# Editing a nanobody against an aphid reverse transcriptase

The target is a reverse transcriptase from Aphidinae, possibly a single domain of it: MKRAPDAACLYCQHPEDTAEHTIFDCAYWDPLRLPVKMFVGNRNITTGDVQDLLCGPSDVPFSENDRIRAASKRATQSFYDMVDNILSCKEHDERIAETERKANAVAAAPTD

The starting nanobody, numbered sequentially along its chain: EVQLVESGGGLVQAGGSLRLSCVASGITIGDETLAWYRQPPGNERDWVATILHHRTFYADSVKGRFTVSRDNAKNTLYLQMNSLEPEDTATYYCWDYYNDIWGQGTLVTVSS

Folding the sequences together gives this model.
């Protein structure tokens, strides 16, 4: 829907509340990203990290490095936990906010 | 001075339960973001659970078994651990996100 602006983020007031903003950028969720940051050298996670987090480094033969494979599994699980926790909470909040908007619109409806 | 002090660790048989406490001083933990981490022997520190404002988040490995909560009157964060498994053996740490302060840890040993 490009003719209207995206809604602002309800958590940090960023003007475009996109999935990328939510997963990677919104400061409200930063505490939930910390476990994953430990696997990328304590830096912010970007979309460029997704392939390595989900699949492991593409340059390492899968069968020849059990330690790297085990670390990749821990990193992958950490990333899934982060995404699931953030999105589940946000979806819950959006359901509550939609219910409240509908209730407020009825209560404050223009006198027609 | 901000301090976090964990207690409640000990030896427990698999299937058992423990409740860990983290008593805070120098801060009021009301809306602070707090977390539990654990470090298995010879391994790196793993995230367990976070309380972010009034919300709780869990690593997949502990969902349904562990519950984080806080008691503002006692300025204490809790971790209720049920259905303990030998893989839960670790030193458990309480962590305050905004001050970046760790407690000294409390050892939990789960015997098979």
């Amino acid at each position: 829907m490009k003719r209207a602006p995206d809604a602002a983020c309800l958590y940090c007031q960023h003007p475009e509340d996109t999935a990328e903003h939510t997963i990677f950028d919104c400061a409200y969720w930063d505490p939930l990203r910390l476990p994953v940051k430990m696997f990328v050298g304590n830096r912010n996670i970007t979309t460029g990290d997704v392939q390595d987090l989900l699949c492991g480094p593409s340059d390492v033969p899968f069968s020849e490095n059990d330690r790297i494979r085990a670390a990749s599994k821990r990193a992958t699980q950490s990333f899934y936990d982060m995404v699931d926790n953030i999105l589940s909470c946000k979806e819950h909040d959006e359901r509550i906010a939609e219910t409240e908007r509908k209730a407020n619109a009825v209560a404050a409806a223009p006198t027609d | 001075e901000v301090q976090l002090v964990e207690s409640g660790g000990g030896l427990v048989q698999a299937g058992g339960s423990l409740r860990l406490s983290c008593v805070a001083s120098g801060i009021t933990i009301g809306d602070e973001t707090l977390a539990w981490y654990r470090q298995p022997p010879g391994n790196e520190r793993d995230w367990v659970a976070t309380i972010l404002h009034h919300r709780t988040f869990y690593a997949d490995s502990v969902k349904g078994r562990f519950t984080v909560s806080r008691d503002n009157a006692k300025n204490t964060l809790y971790l209720q651990m049920n259905s303990l498994e030998p893989e839960d053996t670790a030193t458990y740490y309480c962590w305050d996100y905004y001050n970046d302060i760790w407690g000294q840890g409390t050892l939990v040993t789960v015997s098979s």

Every structure and binding effect described here is computed, and none is measured.

## CDR2 and its neighbouring loops

What does H54D/R55K, in the binder's CDR2, do to the starting design? Predicted affinity rises. K55, like the arginine before it, lies against target C89 and forms a salt bridge with D93. Neither histidine nor aspartate at 54 makes a lasting contact, but binder F57 now also reaches target W29, perhaps because the loop settles differently. This variant becomes the parent, the best design so far and the base for further edits.

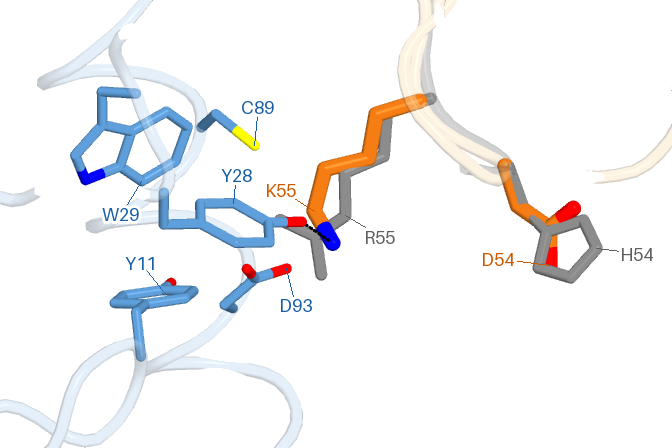
H54D/R55K near target Y28, W29, C89 and D93, with old side chains gray, new ones orange and target residues blue. Here and below, any dashes link polar atoms that lie close in one sampled model; the text follows the consensus of the predictions, so the two can differ.

How does F57W, further along CDR2, compare? It is predicted to bind far worse. The parent's F57 nestles among target W29, L32, N85 and C89, whereas the variant cannot be placed reliably on the target. Tryptophan's double ring may be too bulky for that space.

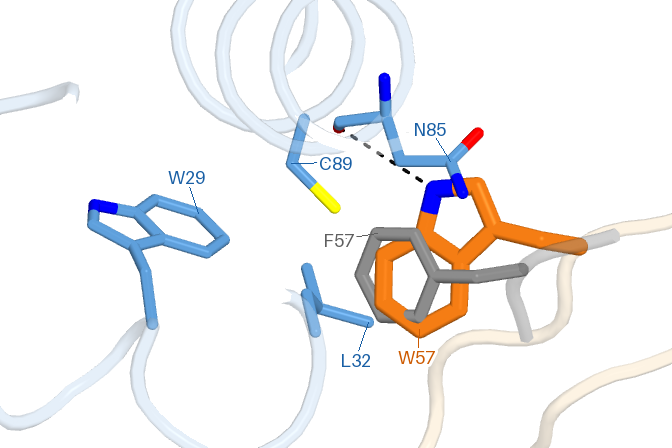
F57W with target W29, L32, N85 and C89.

What about T33D/F57S? Predicted affinity falls sharply, and no dependable binding mode emerges. Serine removes the ring at 57, while aspartate puts a charge where T33, in CDR1, touches the target's nonpolar P31. Either edit could be responsible. The parent stays.

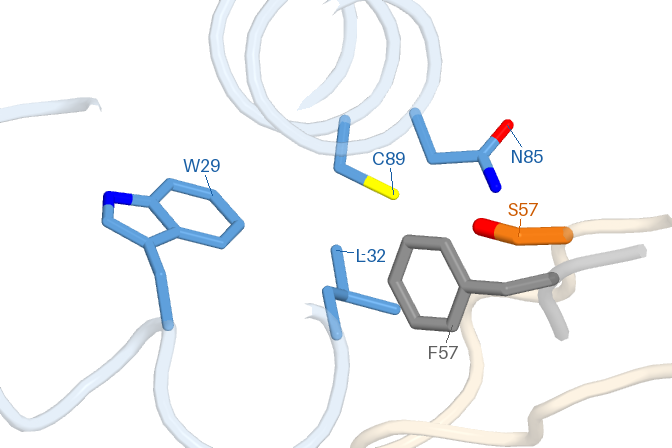
F57S with target W29, L32, N85 and C89.

How does H53I/W95M fare? This variant is predicted to bind much worse, and its position on the target is uncertain. In the parent, H53 of CDR2 rests against target Y28, and W95 of CDR3 against L34. Both replacements are hydrophobic but lack a flat ring, so shape may matter, though we cannot tell at which site.

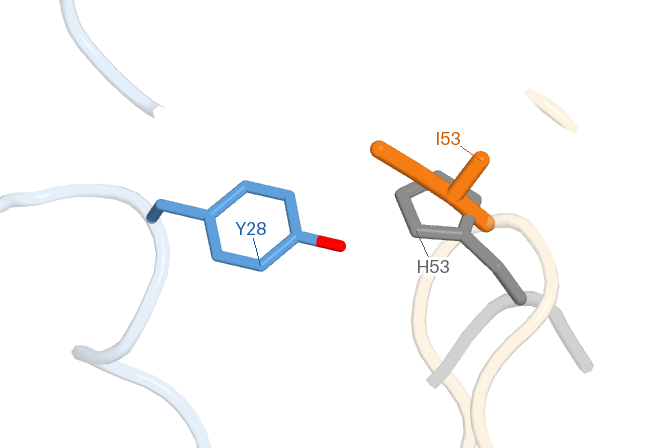
H53I beside target Y28.

What happens with Y58Q, in CDR2? Predicted affinity is about the same. Tyrosine and glutamine both hydrogen bond to target N85 through their backbone, which probably explains why the side chain can change. With no gain, the parent keeps Y58.

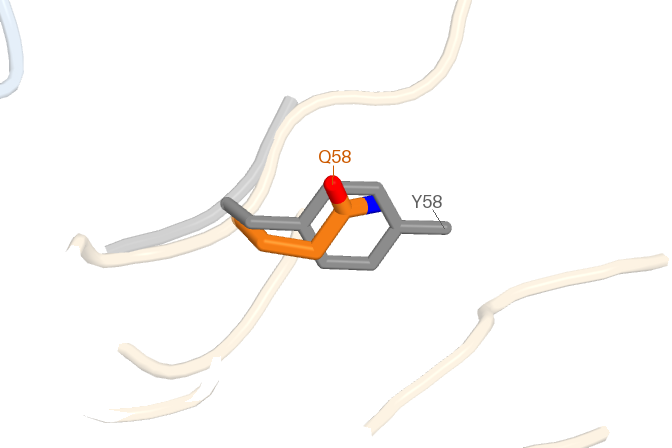
Y58Q, with no target residue close enough to be drawn.

And K55R, which restores the original arginine? The variant is predicted to bind about as well as the parent. Either long, positive side chain meets target C89 and pairs with D93. Since D54 is still present, this suggests that the earlier gain came mainly from H54D, although no direct contact explains it. K55 stays.

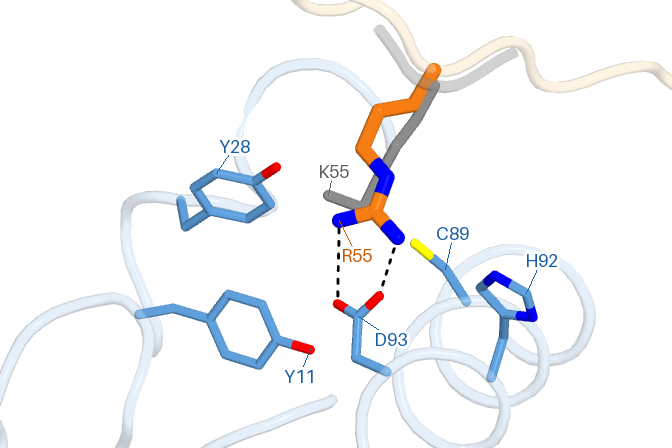
K55R near target Y28, C89, H92 and D93.

What does F57Y do by adding a single hydroxyl? Predicted affinity falls steeply, and the modelled complex becomes unreliable. Phenylalanine's site among target W29, L32, N85 and C89 may offer the hydroxyl neither room nor a hydrogen-bond partner. As with tryptophan, being aromatic is not enough.

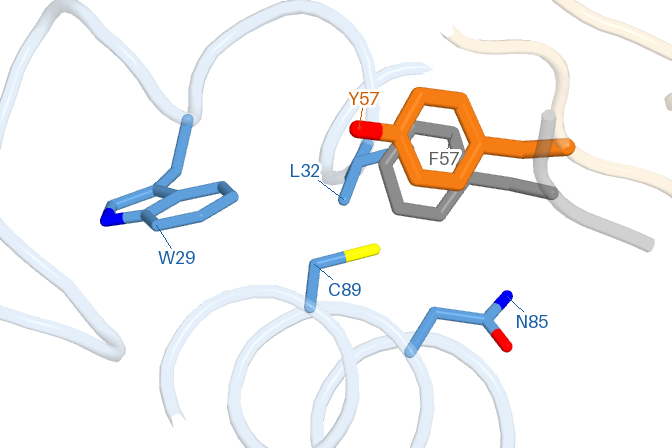
F57Y with target W29, L32, N85 and C89.

## The loops facing target Y28, P31 and L34

What follows from T33V/Y97G? The variant is predicted to bind far worse, with no trustworthy placement. In the parent, T33 touches target P31, and Y97 of CDR3 covers P31 and L34. Valine is close to threonine in shape, while glycine removes a whole side chain and may loosen the loop. Y97G is thus the likelier cause, but it is not tested alone.

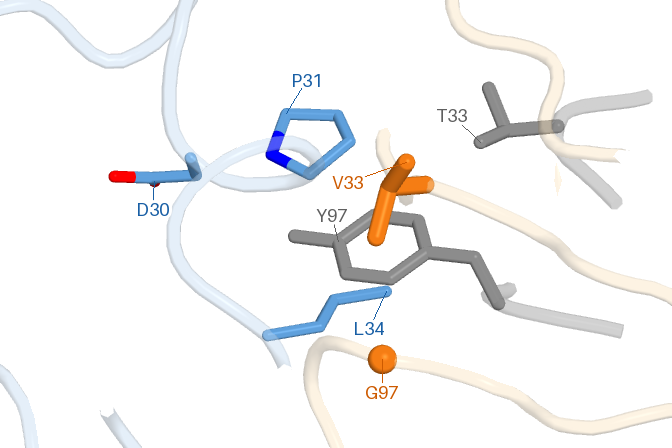
T33V/Y97G near target D30, P31 and L34.

How does F57Q/Y97F compare with the parent? Predicted affinity falls a long way, and again there is no credible binding mode. Glutamine puts a flexible, polar group where F57 meets target W29 and L32, while phenylalanine takes the hydroxyl off the ring over P31 and L34. The other results at 57 cast suspicion on F57Q without clearing Y97F.

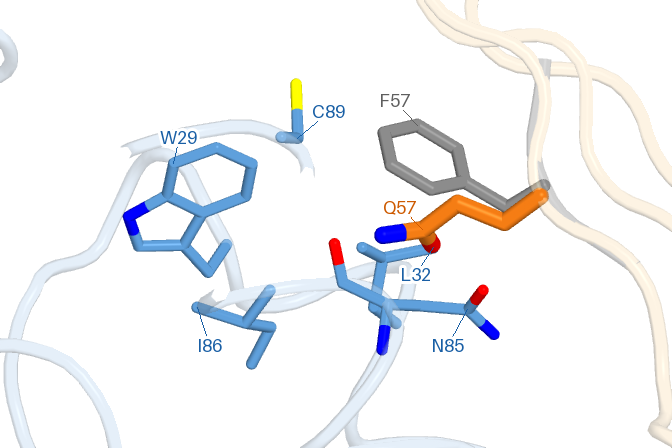
F57Q laid onto the parent's pose, with target W29, L32, N85, I86 and C89.

What comes of L52Y, in CDR2? It is predicted to bind better. Leucine touches only target Y28. Tyrosine keeps that contact, extends to P31 and hydrogen bonds to the backbone of Y28. Binder T50 loses its contact with target L32, but the broader ring and the new bond appear to outweigh that. This variant is the new parent.

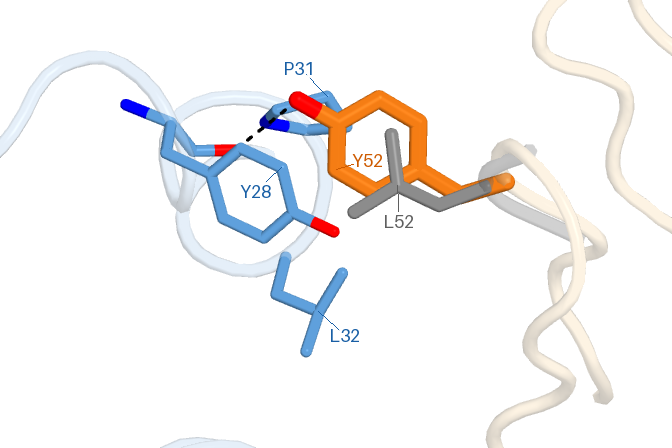
L52Y with target Y28, P31 and L32.

## CDR2 between target Y28 and D93

Where does I29L/K55H lead? Predicted affinity falls sharply, and the binder has no convincing position on the target. I29, in CDR1, has no stable target contact, though it could support its loop. Histidine is shorter than lysine and mostly uncharged at neutral pH, so it probably cannot sustain the salt bridge to target D93.

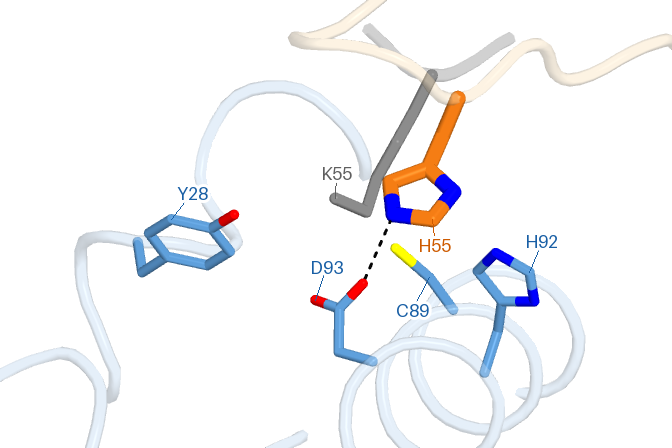
K55H near target Y28, C89, H92 and D93.

What if the pair is K55H/Y58H? This too is predicted to bind far worse, with no reliable complex. Histidine at 58 could in principle keep the backbone bond to target N85, as glutamine does. The shared edit, K55H, is the natural suspect in both variants, although it is never tried by itself.

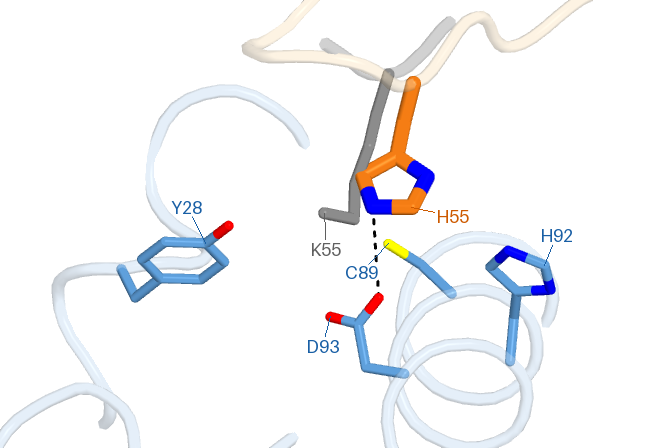
K55H, from the K55H/Y58H variant, near target Y28, C89, H92 and D93.

How does Y52L/Y97F turn out? Predicted affinity falls greatly, though this variant still has a modelled interface to inspect. L52 touches target Y28 but gives up the backbone hydrogen bond and P31, while binder T50 regains target L32. F97 keeps P31 and trades L34 for the target's acidic D30, a poor partner for a nonpolar ring. Undoing L52Y probably explains part of the loss, and Y97F may add to it.

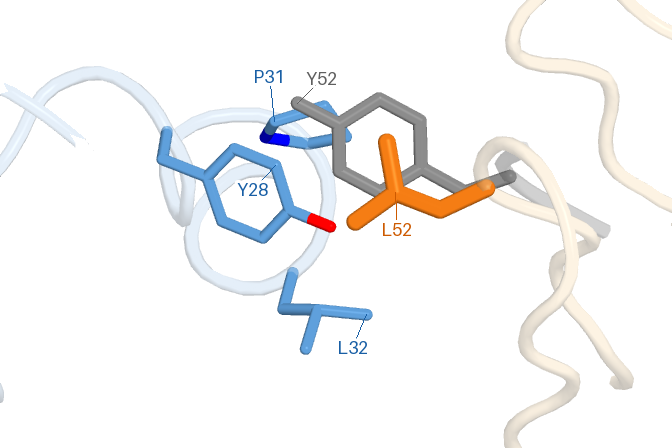
Y52L with target Y28, P31 and L32.

What is the effect of Y52W/K55F? The variant is predicted to bind much worse and cannot be positioned with confidence. Tryptophan lacks the hydroxyl that likely links Y52 to the backbone of target Y28, and phenylalanine has no charge to pair with D93. Two polar links are at risk together, so neither edit can take the blame alone.

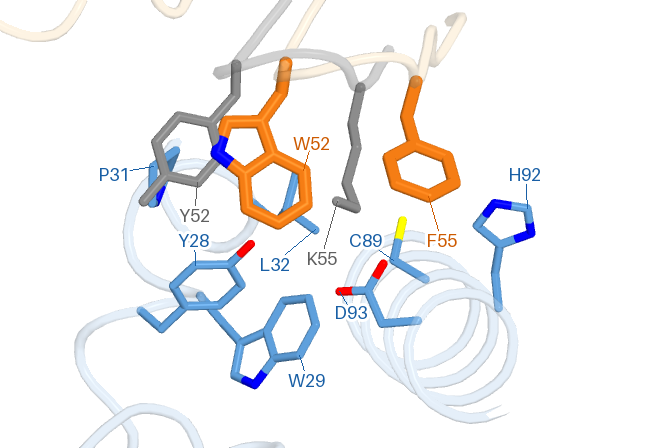
Y52W/K55F near target Y28, P31, C89 and D93.

## CDR2 and CDR3 across the target's helices

What does K55R/Y97N bring? Predicted affinity is essentially unchanged. R55 keeps target C89 and D93 and adds a hydrogen bond to Y28, while the smaller N97 holds L34 but lets go of P31. The gain and loss may cancel, or both may be minor. A ring at 97 is evidently dispensable in this combination, but the parent stays.

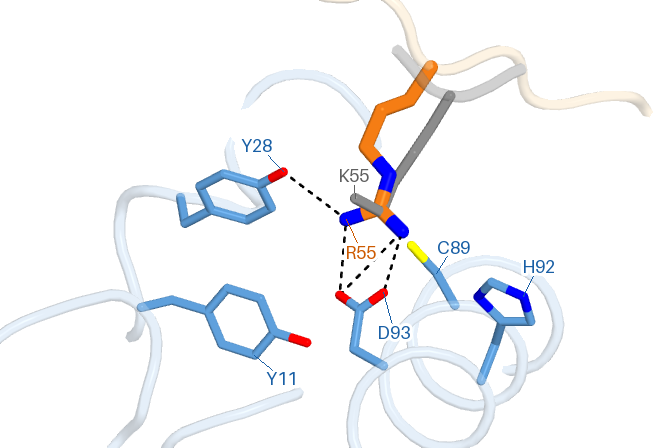
K55R near target Y11, Y28, C89, H92 and D93.

How about F57W/Y58F? It is predicted to bind far worse, with no dependable placement. Y58F leaves in place the backbone group that bonds to target N85. F57W, which replaces the ring beside target W29 and L32, causes a large loss on its own and is probably enough to explain this one.

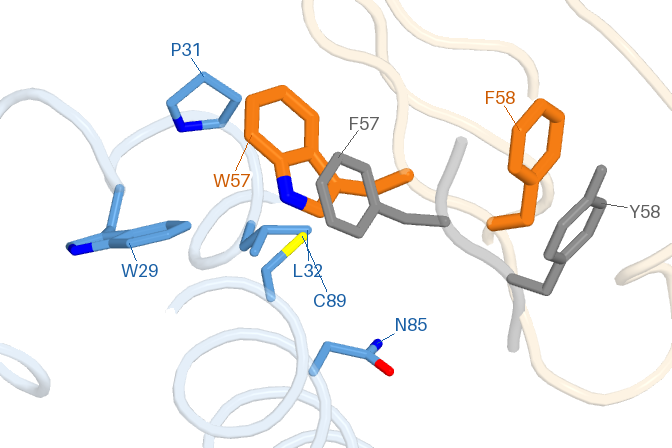
F57W/Y58F with target W29, P31, L32, N85 and C89.

What happens with W95Y/Y98H, both in CDR3? Predicted affinity rises. Y95 lies against target L34 as tryptophan does, and position 98 makes no lasting contact before or after. Binder framework residue W102 newly meets target M38, perhaps because the smaller ring at 95 allows a closer approach, though the two edits are not separated. Both are carried forward.

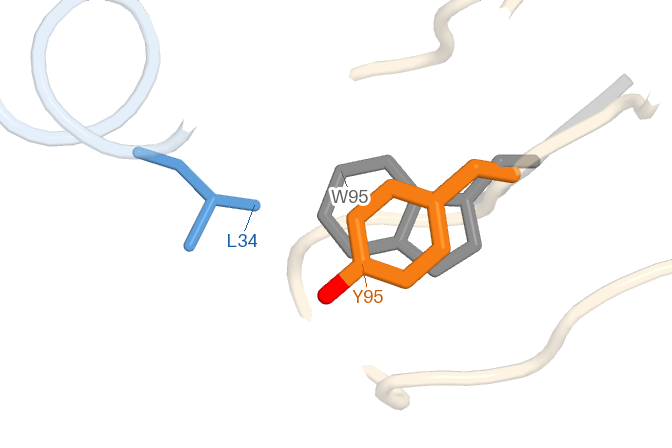
W95Y beside target L34.

## What the target asks of a binder

The best design combines L52Y, H54D, R55K, W95Y and Y98H: EVQLVESGGGLVQAGGSLRLSCVASGITIGDETLAWYRQPPGNERDWVATIYHDKTFYADSVKGRFTVSRDNAKNTLYLQMNSLEPEDTATYYCYDYHNDIWGQGTLVTVSS

It is predicted to bind far better than the starting design, and its modelled interface is moderately confident.

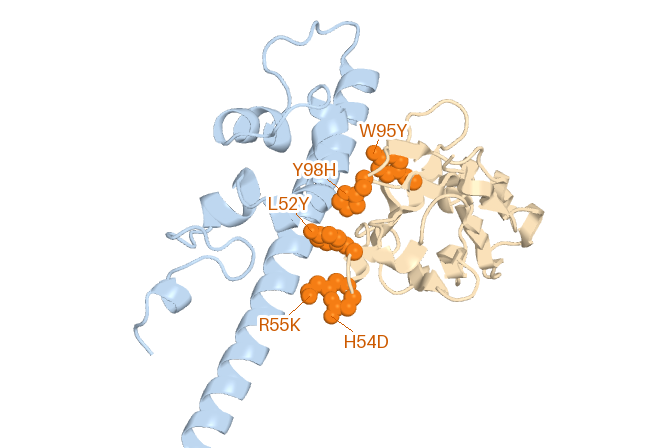
The final complex, with the target pale blue, the binder pale orange and side chains that differ from the start as orange spheres.

The predictions favor a binder centred on CDR2. Position 57 calls for phenylalanine, set among target W29, L32, N85 and C89. Position 52 does best with tyrosine, which covers target Y28 and P31 and bonds to the backbone of Y28. Position 55 suits lysine or arginine, opposite target D93. Aspartate appears helpful at 54, probably indirectly, while 58 contributes through its backbone and accepts glutamine.

Around this core, the predictions favor keeping binder H53 against target Y28, T33 against P31 and an aromatic ring at 95 against L34, with Y95/H98 the best pairing tried. These preferences rest on paired edits. Position 97 takes tyrosine, or asparagine alongside R55. The unedited framework adds salt bridges from binder D46 to target R74 and binder K63 to target D84, plus nonpolar contacts from binder W47 to target P35 and binder Y37 and W102 to target M38.

Above all, the predictions argue against replacing F57, even with another aromatic residue. Losing the positive charge at 55, or putting glycine or phenylalanine at 97, also looks risky, though each appears only alongside another edit.